# A minibinder against a VPS37 C-terminal domain-containing protein

Target sequence: MTPRKEKALQALLVSRTRAEAAKVAGIAESTLRSYMQDSEFVDRYKQAFGDIVRDAARQAQQTLSPALSTLREIMEDKGEQAQARITAARSVLEYSLKLCEQTDILEQLRELEKWKMESEER

Starting minibinder, 68 residues: MKKSSRKSSSEEIQEAIKKIKNVIDIFTKEIPIYILLFLLESGSDDSEEKYDLLNQRLQNMLEIFKNL

Predicted complex (target, then binder):
């Protein structure tokens, strides 16, 4: 990729719209539209976008552990009021089941991206 | 001996639930929508408007993470 395309890619990843990205990169919107029809540029955009999403998902999972630990500590503390312990226990159960339904979002993302790439190769 | 009640167990529970709900929102709302739009880029009208939607969802997701 050329330095101009690379600058446009970086602008696109931090902007809410293509019009904003064109302004940030200092290029015409028609130039950015041309780049978005270049398969190498689009592949780079998809890869960078997916990397940001996967990193964000991993960081969210790391935040989950301390939050669940707080609930477990309250649930297991015999010095706590019974209602607080019941609420913590119900919350642990409810959200653990809900998270099991969403388990391995990173793997789901990888499988969908893999499916898309295999479809394009065919 | 009477303990301080400045931050009750109920408040700790609600704070933990709020963080968990924010994580669930990321996994159930922002990421699946991004995946669907990202993988359905072609096919229909090939509208470039999908890239604006994708970018807006990305920035929304990153804002959620800023507050975790």
């Amino acid at each position: 990729m050329t330095p101009r395309k690379e600058k446009a890619l970086q602008a696109l990843l931090v902007s809410r719209t293509r019009a904003e990205a064109a302004k940030v990169a200092g290029i015409a919107e028609s130039t950015l539209r041309s780049y978005m029809q270049d398969s190498e540029f689009v592949d780079r955009y998809k890869q960078a976008f997916g990397d940001i999403v996967r990193d964000a998902a991993r960081q969210a999972q790391q935040t989950l552990s301390p939050a669940l630990s707080t609930l477990r500590e309250i649930m297991e503390d015999k010095g706590e009021q019974a209602q607080a312990r019941i609420t913590a226990a119900r919350s642990v159960l409810e959200y653990s089941l809900k998270l099991c339904e969403q388990t391995d979002i990173l793997e789901q993302l990888r499988e969908l991206e893999k499916w898309k790439m295999e479809s394009e190769e065919r | 001996m009477k303990k301080s009640s400045r931050k009750s167990s109920s408040e700790e529970i609600q704070e933990a639930i709020k963080k968990i709900k924010n994580v669930i929102d990321i996994f159930t709302k922002e990421i699946p929508i991004y995946i669907l739009l990202f993988l359905l880029e072609s096919g229909s009208d090939d509208s470039e408007e999908k890239y604006d939607l994708l970018n807006q969802r990305l920035q929304n997701m990153l804002e959620i993470f800023k507050n975790l």

The site on this VPS37 C-terminal domain-containing protein was mostly helical. Binder helix 1 ran along a largely nonpolar surface including target L64, L71 and Y95. Helix 2 covered target F49 and A56 and reached a polar patch around R16, R18 and R33. All structures and binding changes here are computational predictions, not experimental observations.

## Side chains along both helices

Predicted binding was reduced by F27I+Y51R, and the starting sequence remained the working design. Binder F27 had rested against target A57, Q61 and Q102, and Y51 against R18, M36 and Y45. No reliable pose emerged, but an arginine beside target R18 may have been repelled.

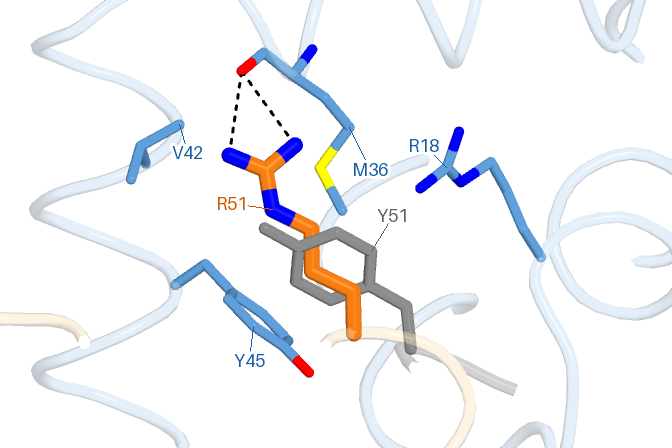
Y51R near target R18, M36, V42 and Y45, with the old side chain gray, the new one orange and target residues blue, as in every close-up. Only one of the repeated predictions is pictured each time, with dashes for its possible hydrogen bonds; the discussion ignores those that don't recur across predictions.

L62M was predicted to be tolerated, without gain, and was not kept. The leucine had leaned on target I52, while methionine only grazed I52 and A56, suggesting that this contact mattered little.

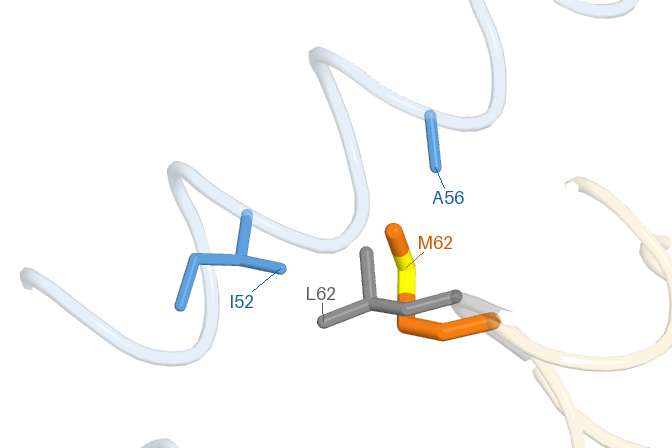
L62M with target I52 and A56.

I24Y+F38Q+E48D left predicted binding unchanged and was set aside. Binder Y24 still met target K98 and L99, but exchanged Y95 for Q102. Q38 only brushed target K46, where phenylalanine had packed, and D48 kept the salt bridge to target R18 without the one to R33.

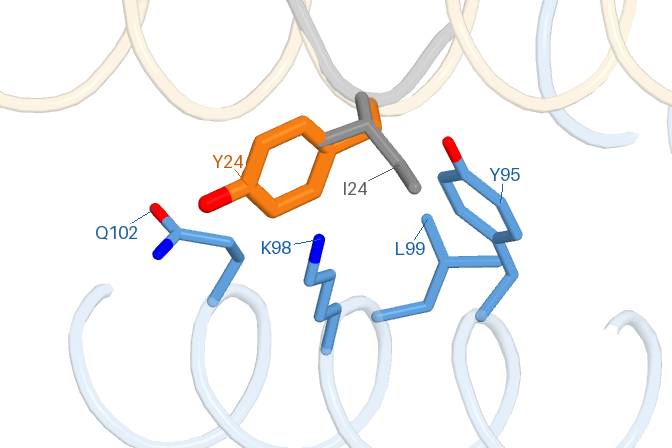
I24Y with target Y95, K98, L99 and Q102.

A16H+Q56W+M61Q was computed to be unfavorable and gave no dependable pose. Binder A16 had fitted against target A67, T70 and L71, Q56 against R16, and M61 against V53 and A56. Crowding by histidine or the loss of methionine's nonpolar packing could have been responsible.

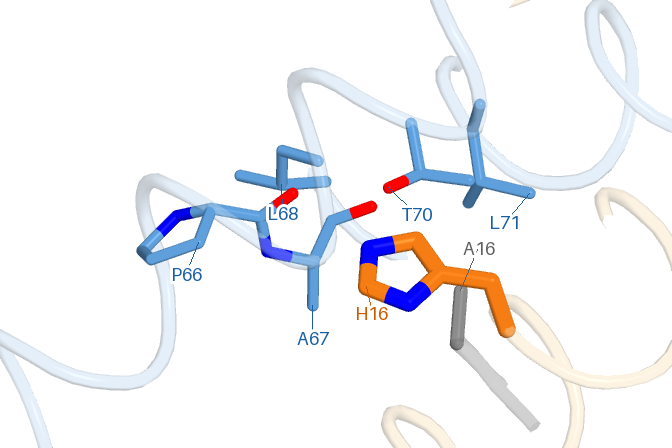
A16H overlaid on the earlier pose, with target P66, A67, L68, T70 and L71.

With F38G, predicted binding was unchanged, and the phenylalanine stayed. Glycine made no lasting contact in place of the ring's packing on target K46, so that interaction appeared dispensable.

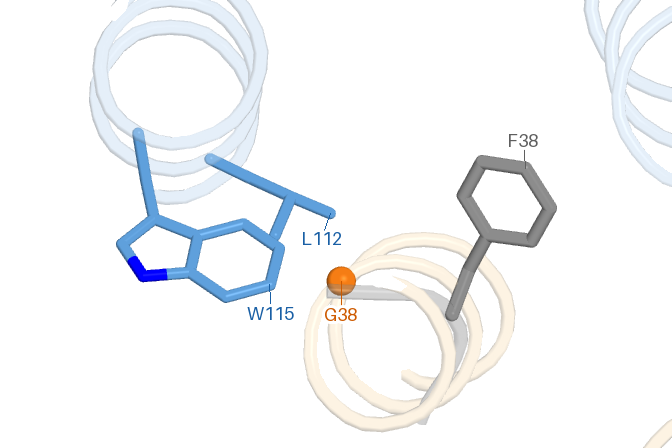
F38G with target L112 and W115, the old binder overlaid on the new pose.

E41M+Y51E+D52E was predicted to be damaging and could not be placed with confidence. Binder E41 had been peripheral, but D52 had made a salt bridge to target R18 and a hydrogen bond to its backbone, which a longer acid might disturb. Y51 had now been replaced by either charge in a poorer candidate, hinting that its aromatic packing mattered.

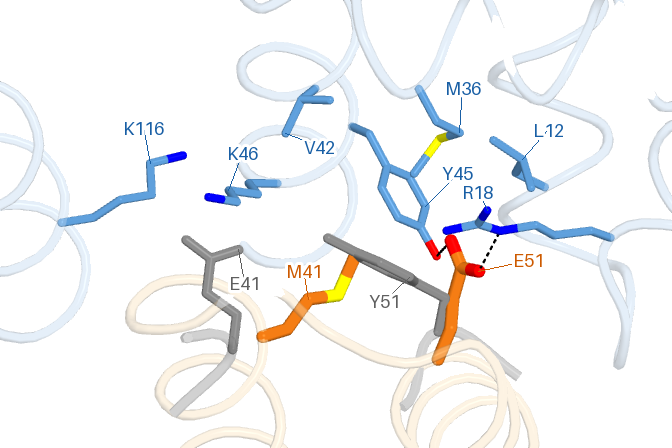
Y51E and E41M with target L12, R18, M36, V42, Y45, K46 and K116.

## The arginine patch and the end of helix 2

E48D+N60D improved predicted binding and became the working design. Binder D48 retained the salt bridges to target R18 and R33 and now also packed against R18. At position 60, a hydrogen bond to target R16 became a salt bridge. Acids plausibly suited this basic patch, though the two mutations' contributions were not separated.

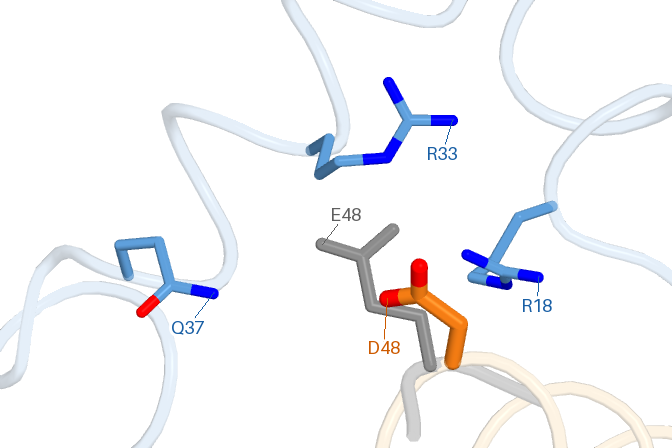
E48D with target R18, R33 and Q37.

F65L was predicted to be advantageous and was carried forward. The phenylalanine had lain on target A56 and Q59. Leucine kept both and added A60, while binder M61 regained contact with A56. The smaller side chain probably fitted more closely against this alanine-rich surface.

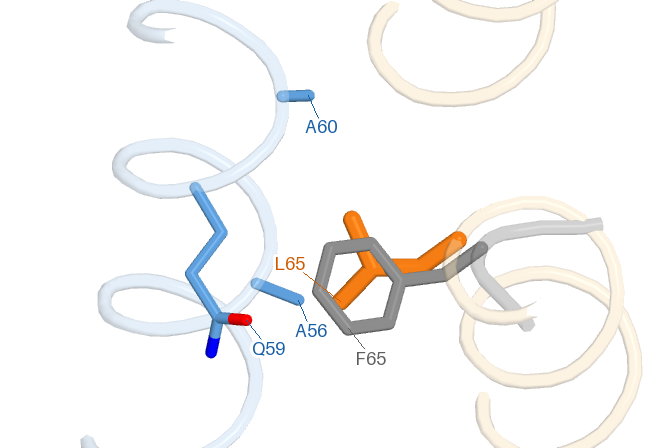
F65L with target A56, Q59 and A60.

Predicted binding was sharply reduced by L54F+L65N, which was discarded. Binder F54 packed on target F49 as leucine had. N65 stayed on target A56 and hydrogen-bonded to Q59, but lost A60. Poorer nonpolar packing at 65 or extra bulk at 54 might explain the drop.

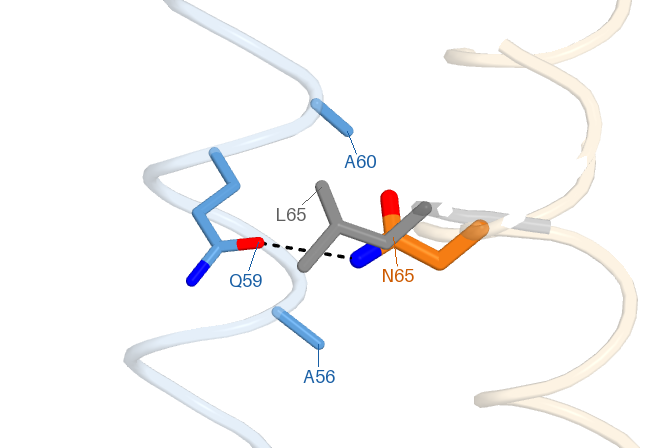
L65N with target A56, Q59 and A60.

## The start of helix 1 and the polar patch

I13S+A16Q+M61E was computed to be strongly unfavorable, with no credible pose. Binder I13 had nestled among target residues including L71, I74 and A84, with A16 nearby and M61 on V53 and A56. Every mutation put a polar group on a mostly nonpolar surface, where shedding water was probably costly.

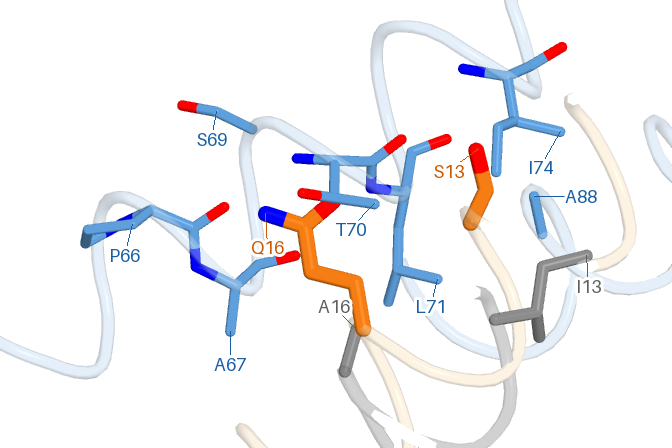
I13S and A16Q overlaid on the earlier pose, with target P66, A67, S69, T70, L71, I74 and A88.

N55D alone greatly reduced predicted binding. The asparagine had hydrogen-bonded to target Y45 and the backbone of L12 and S15. Aspartate lost these and instead formed a salt bridge with target R110, elsewhere on the surface. Unlike an amide, a carboxylate cannot donate hydrogen bonds to backbone carbonyls, which likely explains the loss.

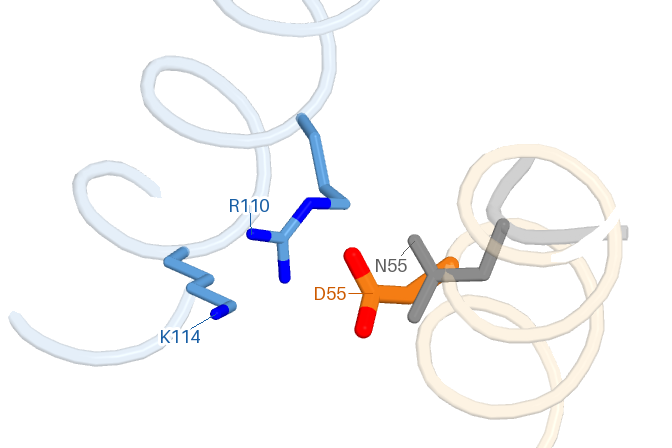
N55D with target R110 and K114, the old binder overlaid on the new pose.

L37M+S42L+D48Y was predicted to be damaging. Binder M37 still packed on target K46 and F49 but lacked the backbone hydrogen bond to K46, and L42 traded target S39 and V42 for K46. Y48 lay against target R18, R33 and M36, but its ring perhaps could not compensate for the lost salt bridges.

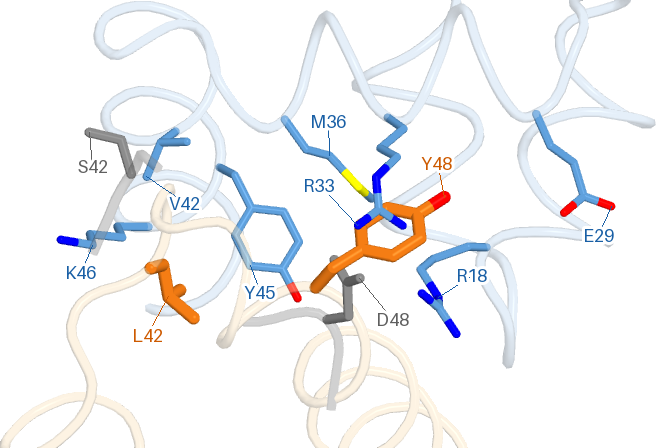
D48Y and S42L with target R18, E29, R33, M36, V42, Y45 and K46.

## The middle of the interface and its flanks

Predicted binding was improved by F27I+Y34R+L58R, the new working design. Binder I27 touched only target Q61, replacing the ring's broad contact with A57 and the helix around Q102. R34 gave up packing on target V53 and L106 for a salt bridge to E113, despite lying near R54 and R110.

Binder R58 preserved leucine's contacts with target F49 and I52 and added hydrogen bonds to the backbone of L13 and S15. Arginine's nonpolar stem and polar tip may have suited this boundary, though no mutation could be credited individually. The reappearance of F27I also made Y51R the likelier cause of their earlier joint loss.

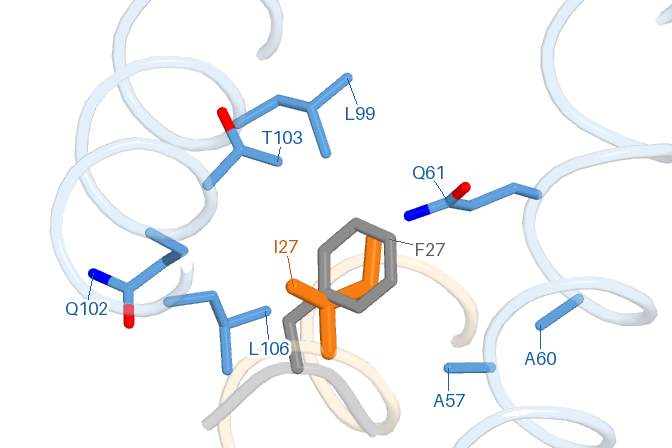
F27I with target A57, A60, Q61, L99, Q102, T103 and L106.

P32A+L65V was predicted to be tolerated, with no net change, and was not adopted. Neither residue at binder position 32 held a steady target contact. V65 retained only target A56, so leucine's reach to Q59 and A60 seemed inessential here.

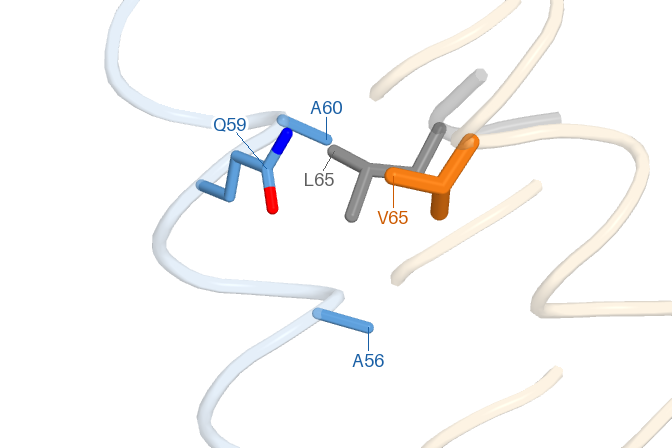
L65V with target A56, Q59 and A60.

For I24K+L37T+L40I, predicted binding was markedly reduced. Binder K24 kept target L99 but lost Y95 and K98, whose like charge may have repelled it. T37 and I40 made no stable contacts, whereas both leucines had packed around target K46 and formed backbone hydrogen bonds with it.

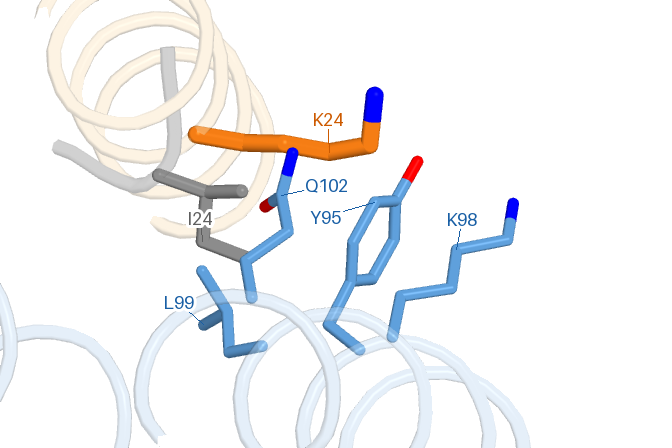
I24K with target Y95, K98, L99 and Q102.

E12A+A16L+R34M was computed to be unfavorable. Binder A12 lost a marginal contact, and M34 exchanged the salt bridge to target E113 for packing on F49 and V53. L16 met the same residues as alanine, but the pose shifted and binder I13 left target L71 and A84. As with histidine and glutamine, extra bulk at 16 may have been the problem.

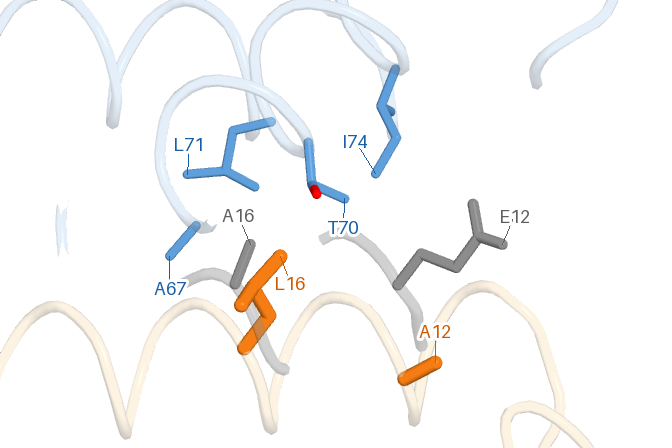
A16L and E12A with target A67, T70, L71 and I74.

L54K was predicted to be severely damaging, and no trustworthy pose resulted. The leucine had covered target F49, so lysine probably forced a charge into a nonpolar contact.

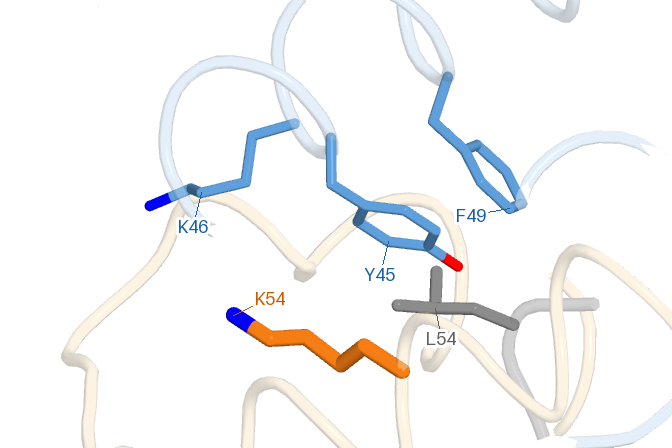
L54K overlaid on the earlier pose, with target Y45, K46 and F49.

## The whole interface

The best design carried F27I+Y34R+E48D+L58R+N60D+F65L. Its predicted binding was greatly improved over the start, with a confidently modelled interface.

Final sequence: MKKSSRKSSSEEIQEAIKKIKNVIDIITKEIPIRILLFLLESGSDDSDEKYDLLNQRRQDMLEILKNL

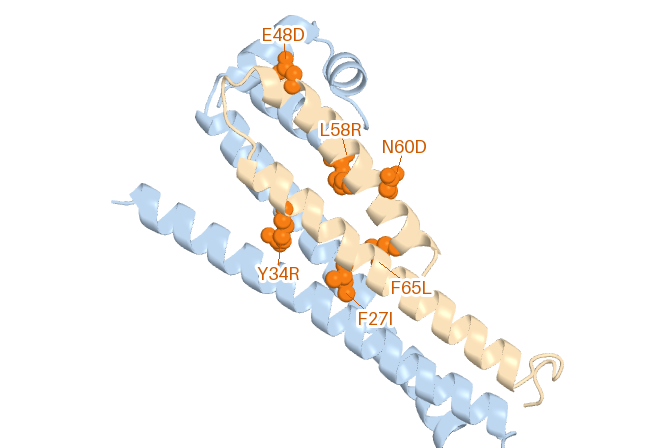
The final complex, with the target pale blue, the binder pale orange and side chains that differ from the start as orange spheres.

The clearest preferences in the predictions, each from a single mutation, were leucine over lysine at binder position 54, asparagine over aspartate at 55, and leucine over phenylalanine at 65, where valine also seemed acceptable.

Combined mutations gave more tentative guidance. Along helix 1 and the following loop, the predictions favored nonpolar side chains at binder 13 and 24, a small alanine at 16, and leucines at 37 and 40 around target K46. On helix 2 they favored tyrosine at 51, methionine at 61, and aspartates at 48 and 52 facing target R18. D60 and the arginines at 34 and 58 belonged to favorable combinations, although the final model lacked the D60 salt bridge. Positions 32, 38 and 62 accepted the changes tried.

The predictions argued against bulk at binder 16, charge at 51 or 54, polar replacements at 13 or 61, and the loss of hydrogen-bond donation at 55.